Student: What is the target, and where does the binder sit on it?

Tutor: It is the sulfur carrier subunit of a eukaryotic molybdopterin synthase. The site spans several strands and neighboring loops, including the C-terminal tail. The structures and binding effects here, however plausible, are computed and not measured.

Student: The target's sequence is: MVPWCQVEVLYFAKSAEIAGVRSETISVPQEIKALQLWKEIESRHPGLADVKNQVIFAVRQEYVELGDQLLLLQPGDEIAIIPPISGG

The starting design, a 93-residue minibinder, is: SDNLSPEEKAEIKKESKKELKKIKKELKKVKKDDAFINLAIRAIKLHNLVRDALGEKTKLFKQVVKVMKPMVKRFKPVFKRHIKRRRREHRNQ

Computed backbone of the complex, before any changes:
Amino acid sequence: MVPWCQVEVLYFAKSAEIAGVRSETISVPQEIKALQLWKEIESRHPGLADVKNQVIFAVRQEYVELGDQLLLLQPGDEIAIIPPISGG
Amino acid sequence: SDNLSPEEKAEIKKESKKELKKIKKELKKVKKDDAFINLAIRAIKLHNLVRDALGEKTKLFKQVVKVMKPMVKRFKPVFKRHIKRRRREHRNQ
Repeated sequence: MVPWCQVEVLYFAKSAEIAGVRSETISVPQEIKALQLWKEIESRHPGLADVKNQVIFAVRQEYVELGDQLLLLQPGDEIAIIPPISGG
Repeated sequence: SDNLSPEEKAEIKKESKKELKKIKKELKKVKKDDAFINLAIRAIKLHNLVRDALGEKTKLFKQVVKVMKPMVKRFKPVFKRHIKRRRREHRNQ
């Protein structure tokens, strides 16, 4: 059985409007590919598929490319979804 | 599969080279966090477009990666400040 951990997802601007919340705690496998982590988040908020190519995906304040990179998550890790800043 | 024509790939290559030059020029000038975040998103979009349309083995993709390397070094302090600012704004409401 793959260990799971609870992580916090932070939704900025447009992504918060799509998700309907500014943050939430989700339970995900501790070892997970970056793209699969995005898909877990997207499965909870299908509208995020529309902005997938327009956001910074950051884990522990570091940019993460949505791909096959394997992440090792820790309980309480922050996942930030940062779309363009309005007013530009 | 949904394959692009050689003509479509050539147009994407031409436009992507133009966008990369703009990003590289703006990167040298950008000072504010919000502008940097917007520039970073433009670079990520370009990276994904070039990867998906032209492939990772192309010279242009390697050039995009080279431009992104200095941006990546700058991401963490910018994102840390942006997240911290979001928390202060929420708390003060």

Each substitution goes into the template, meaning the best binder so far. Binder R86, on helix 3, lies against target F12 and R22 and hydrogen-bonds to the backbone of Y11 and R22. Judge R86D: does predicted binding drop?

Tutor: No, it climbs sharply. D86 keeps the F12 contact and forms a salt bridge with target R22. Repulsion between two arginines gives way to attraction, which probably outweighs the lost hydrogen bonds. R86D enters the template.

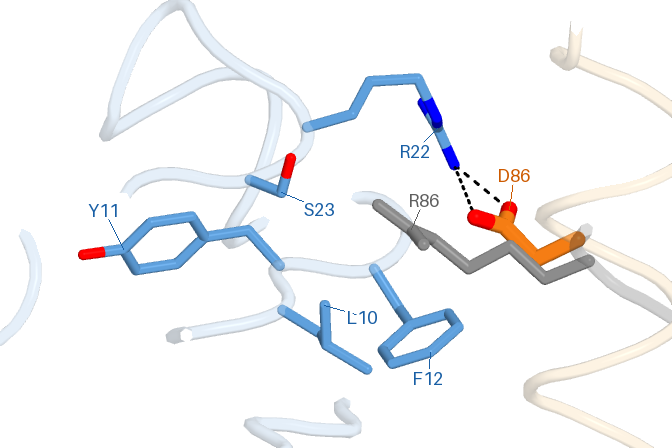
R86D, with the old side chain gray, the new one orange, and target L10, Y11, F12, R22 and S23 blue. Throughout, dashed lines are the polar contacts of just the one model drawn; the text follows the consensus of the predictions, so the two can differ.

Student: Binder I41, on helix 2, nestles among target Q54, I56, P83 and P84. Would I41L be expected to bind less well than the template?

Tutor: Yes, less well. Leucine trades target Q54 for V55. Elsewhere, binder H90 loses its hydrogen bond to target R22, while binder Q93 gains contact there. Leucine is similarly hydrophobic, so its different branching may be the problem.

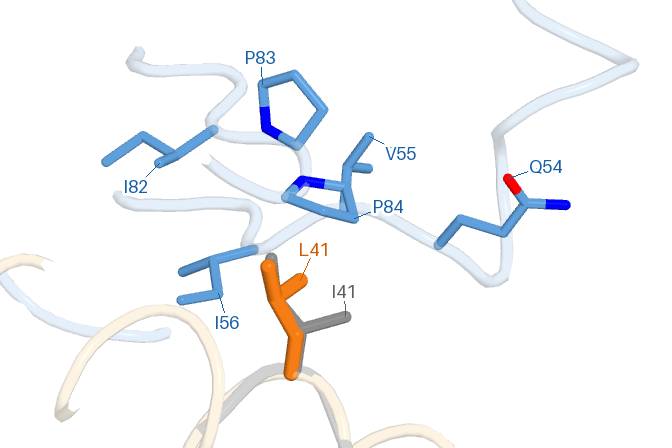
I41L among target Q54, V55, I56, P83 and P84.

Student: Binder R87 forms a salt bridge with target E78. Does R87L bind less well in the predictions?

Tutor: Yes, far less well. This design cannot be placed reliably on the target, so its contacts are unknown. Leucine cannot pair with glutamate, and the missing bridge is a plausible cause.

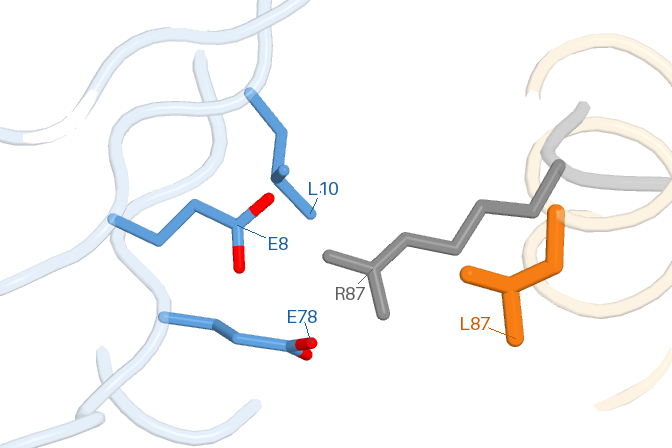
R87L laid onto the template's pose, near target E8, L10 and E78.

Student: Binder H90 rests on target R22 and hydrogen-bonds to it. Is predicted binding better after H90Y, or not?

Tutor: Not. It's much worse. Y90 still touches R22, but without the hydrogen bond. That loss may contribute, or the larger ring may simply fit poorly.

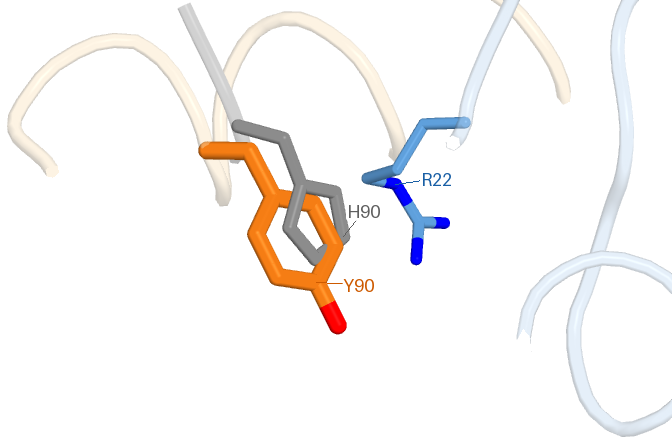
H90Y beside target R22.

Student: Binder I37 leans on I85 in the target's tail. Judge I37A: does modelled binding drop?

Tutor: Yes, it drops steeply, and no dependable bound arrangement emerges. Alanine is probably too short to keep the hydrophobic contact with the tail.

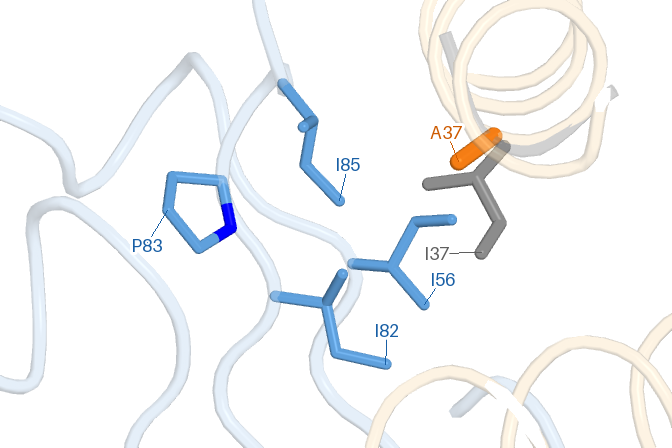
I37A near target I56, I82, P83 and I85.

Student: Binder F75 sits against target Y63. Would F75I be predicted to bind less well than the template?

Tutor: Yes, less well. I75 still reaches Y63, though binder H90 loses its hydrogen bond to target R22. A broad aromatic ring may suit the tyrosine better than a short, branched chain does.

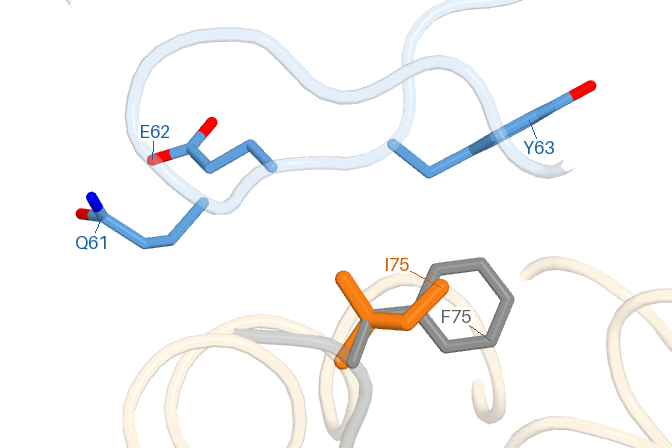
F75I with target Q61, E62 and Y63.

Student: In the template, binder K45 only grazes target N53. Does K45Q bind less well in the model?

Tutor: No, it binds better. Q45 settles against N53 and hydrogen-bonds to its backbone. A neutral amide, able to donate and accept hydrogen bonds, seems to suit this polar loop. K45Q joins R86D in the template.

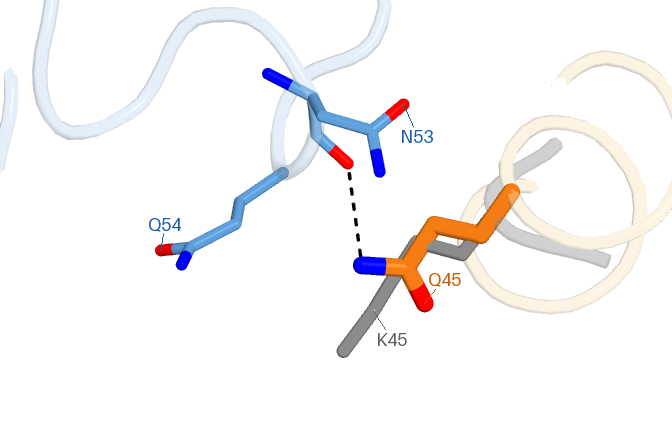
K45Q beside target N53 and Q54.

Student: Binder N38 touches target P84, I85 and G88, and hydrogen-bonds to the I85 backbone. Is computed binding better after N38I, or not?

Tutor: Not. It's worse. I38 keeps only the P84 contact. Its side chain cannot hydrogen-bond, which likely leaves the tail's backbone short of a partner.

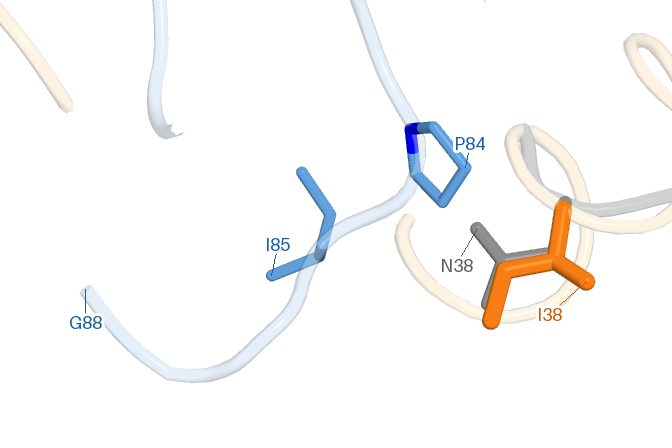
N38I with target P84, I85 and G88.

Student: Back to binder I41, amid target Q54, I56, P83 and P84. Judge I41Y: does predicted binding drop?

Tutor: Yes, by a lot. Y41 retains only Q54 and P84. Binder N38 also loses target P84, while binder Q45 and N48 lose, respectively, their packing and hydrogen bond with target N53. The bulky ring may push helix 2 out of place.

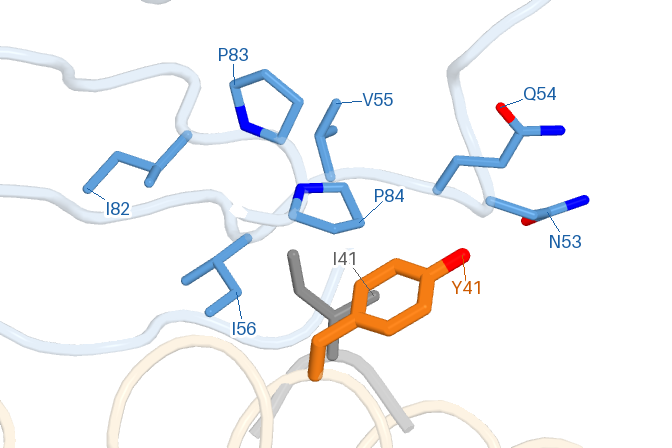
I41Y among target N53, Q54, I56, P83 and P84.

Student: Binder D86 touches target F12 and pairs with target R22. Would D86K be expected to bind less well than the template?

Tutor: Yes, far less well. K86 keeps F12 but loses the salt bridge. Both lysine and arginine trail aspartate badly here, suggesting that a negative charge facing R22 is what counts.

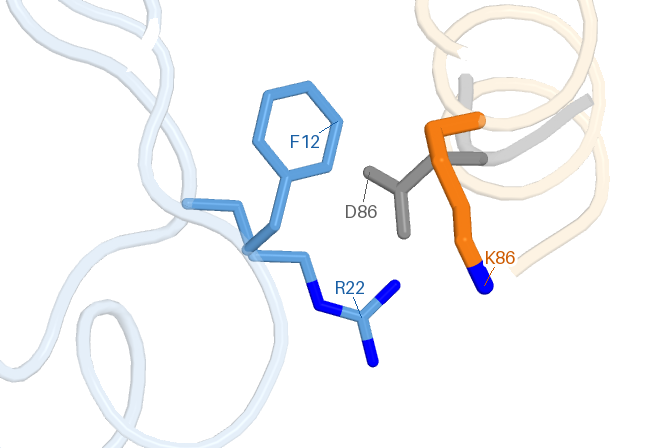
D86K next to target F12 and R22.

Student: I41L comes up again, now with Q45 present in the binder. I41 still contacts target Q54, I56, P83 and P84. Does this design bind less well in the predictions?

Tutor: Yes, less well again. Leucine makes the same swap of Q54 for V55. This time target N53 loses its packing with binder Q45 and its hydrogen bond with binder N48. A setback in both backgrounds supports a shape preference.

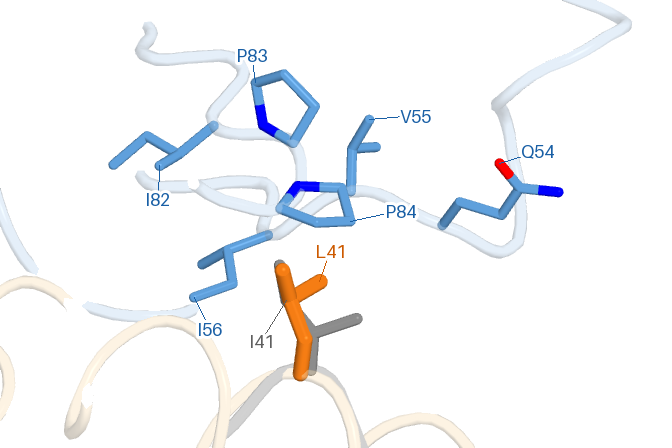
I41L with target Q54, V55, I56, I82, P83 and P84.

Student: I41Q puts an amide among those same four target residues. Is modelled binding better afterward, or not?

Tutor: Not. It's far worse. Q41 keeps I56, P83 and P84 and even hydrogen-bonds to the backbone of target I82 and P83. But it loses Q54, and binder N48 loses its bond to target N53. The new bonds probably fail to repay the cost of burying a polar group.

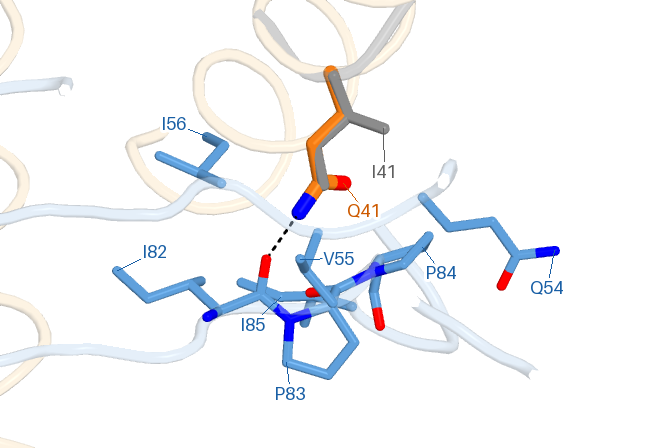
I41Q among target Q54, I56, I82, P83 and P84.

Student: Binder H47 hardly reaches target E65. Judge H47Y: does predicted binding drop?

Tutor: No, it holds steady. Y47 lies against E65 and hydrogen-bonds to it, while binder H90 loses its bond to target R22. These changes may cancel, or neither may be worth much. The template keeps H47.

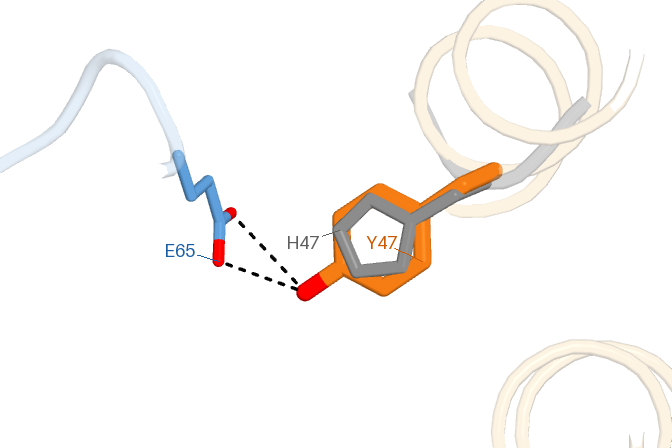
H47Y beside target E65.

Student: Binder R51 has a salt bridge to target E65. Would R51E be expected to bind less well than the template?

Tutor: No, about as well, although E51 now puts a negative charge near E65. The contacts don't explain that tolerance; perhaps water screens the pair. R51 stays.

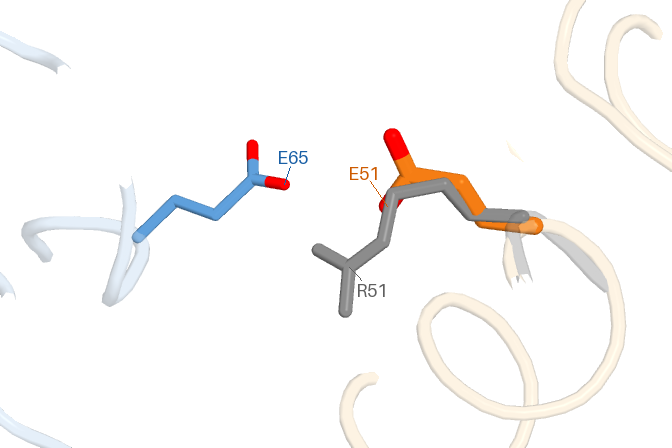
R51E near target E65.

Student: Binder K76 lies along target Q61 and E62, forming a salt bridge with the latter. Does K76L bind less well in the model?

Tutor: Yes, much less well. The binder docks differently, with L76 against target F12, Q61, A80 and I82. The lysine's charge may help position helix 3, whereas leucine may favor a more hydrophobic patch.

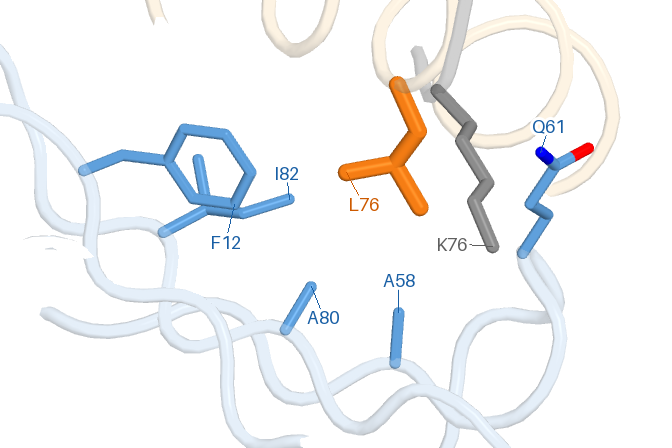
K76L, with the old binder laid onto the new pose, near target F12, A58, Q61, A80 and I82.

Student: Return to binder R51, the partner of target E65. Is predicted binding better after R51W, or not?

Tutor: Not. It's far worse. W51 finds no consistent contact with the target, and binder R87 loses its bridge to target E78. Since glutamate is tolerated at 51, losing the E65 bridge is an unlikely explanation. Tryptophan's bulk or hydrophobicity may disturb how the binder sits.

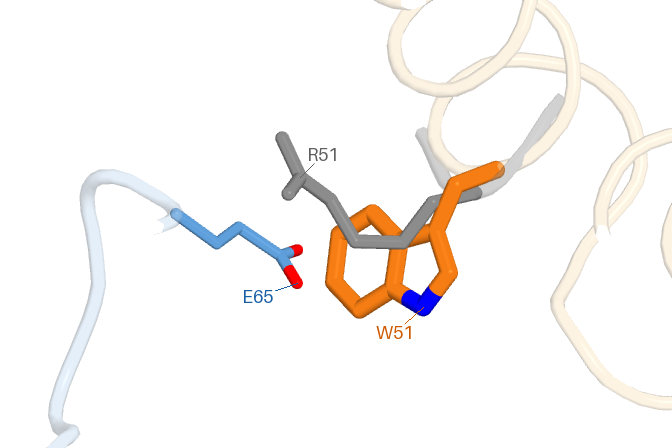
R51W with target E65.

Student: Binder D34 rests against target I85. Judge D34L: does computed binding drop?

Tutor: Yes, it drops heavily. L34 only brushes I85, binder N38 loses its packing with target P84 and I85, and binder Q45 loses its packing with target N53. Leucine looks a natural partner for isoleucine, but it appears to unsettle this stretch of helix 2.

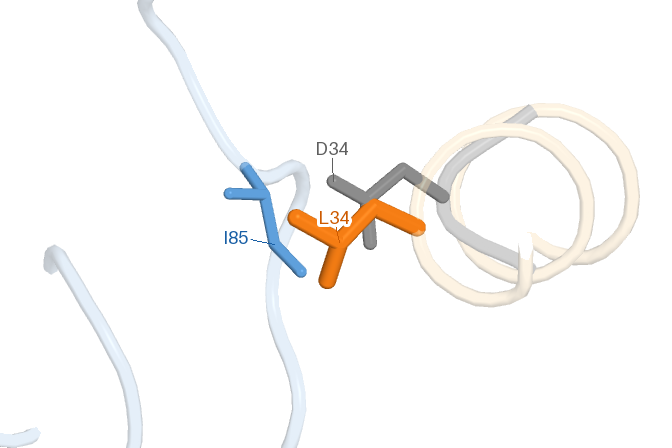
D34L beside target I85.

Student: What about a flexible methionine for binder I41, against target Q54, I56, P83 and P84? Would I41M be predicted to bind less well than the template?

Tutor: Yes, far less well. M41 touches target Q54, V55 and I56 but neither proline, and target N53 again loses binder Q45's packing and binder N48's hydrogen bond. Every replacement tried here fares worse, so isoleucine's compact, beta-branched shape seems to matter along with its hydrophobicity.

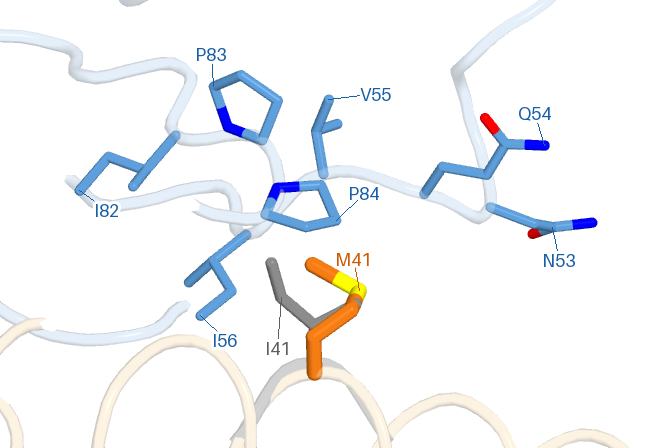
I41M among target N53, Q54, V55, I56, P83 and P84.

Student: Binder A40 makes only glancing contact with target I56. Does A40M bind less well in the predictions?

Tutor: No, it binds better. M40 reaches target I56 and Y63, probably filling space that alanine leaves empty. Helix 3's contacts shift too: binder V72 gains target Y63, binder F75 takes over target I56 and A58 from binder F79, and binder I83 loses target F12. A40M enters the template.

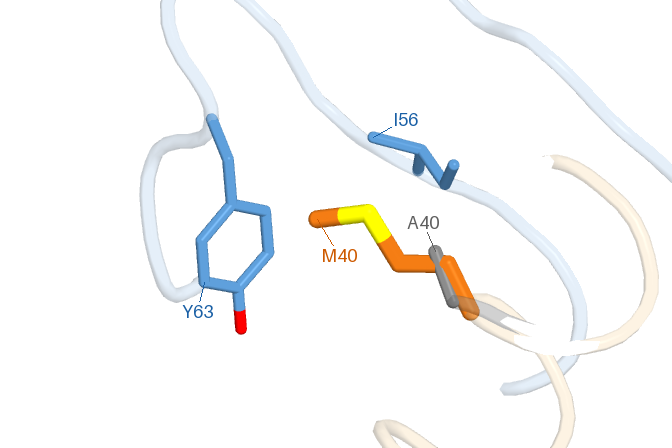
A40M next to target I56 and Y63.

Student: Which design is best overall?

Tutor: A40M+K45Q+R86D. It is predicted to bind far better than the starting design, and its interface is modelled with confidence. Its sequence is: SDNLSPEEKAEIKKESKKELKKIKKELKKVKKDDAFINLMIRAIQLHNLVRDALGEKTKLFKQVVKVMKPMVKRFKPVFKRHIKRDRREHRNQ

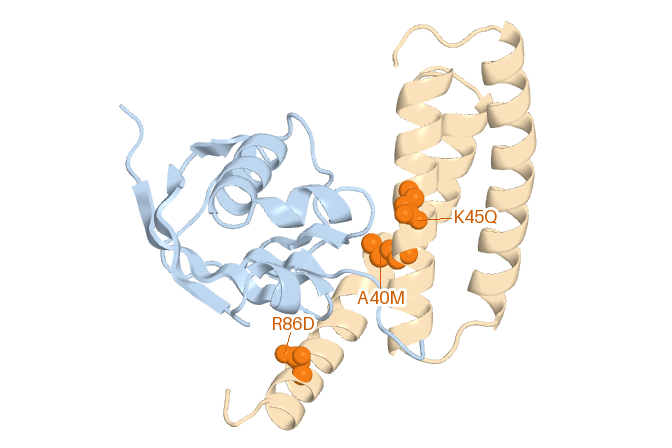
The whole final complex, with the target pale blue, the binder pale orange, and the side chains of A40M+K45Q+R86D as orange spheres.

Student: So what does this target want from a binder?

Tutor: The predictions favor a closely fitted hydrophobic center: binder I37 against target I85, binder I41 between target I56 and the tail's prolines, and binder M40 and an aromatic F75 over target I56 and Y63. Binder I44 and F79 also sit there, though no substitution tests them.

Around that center, they favor amides at binder 38 and 45, which hydrogen-bond to the target's backbone. Along helix 3, they favor complementary charges, with binder K76, D86 and R87 facing target E62, R22 and E78, respectively. Binder D34 and H90 are best kept, while 47 tolerates tyrosine and 51 tolerates charge reversal.

On the binder, they disfavor a positive charge at 86, shrinking 37, reshaping 41, and hydrophobic or bulky aromatic replacements for the polar residues at 34, 38, 51, 76, 87 and 90. An added hydrogen bond seems to help only when the surrounding fit survives.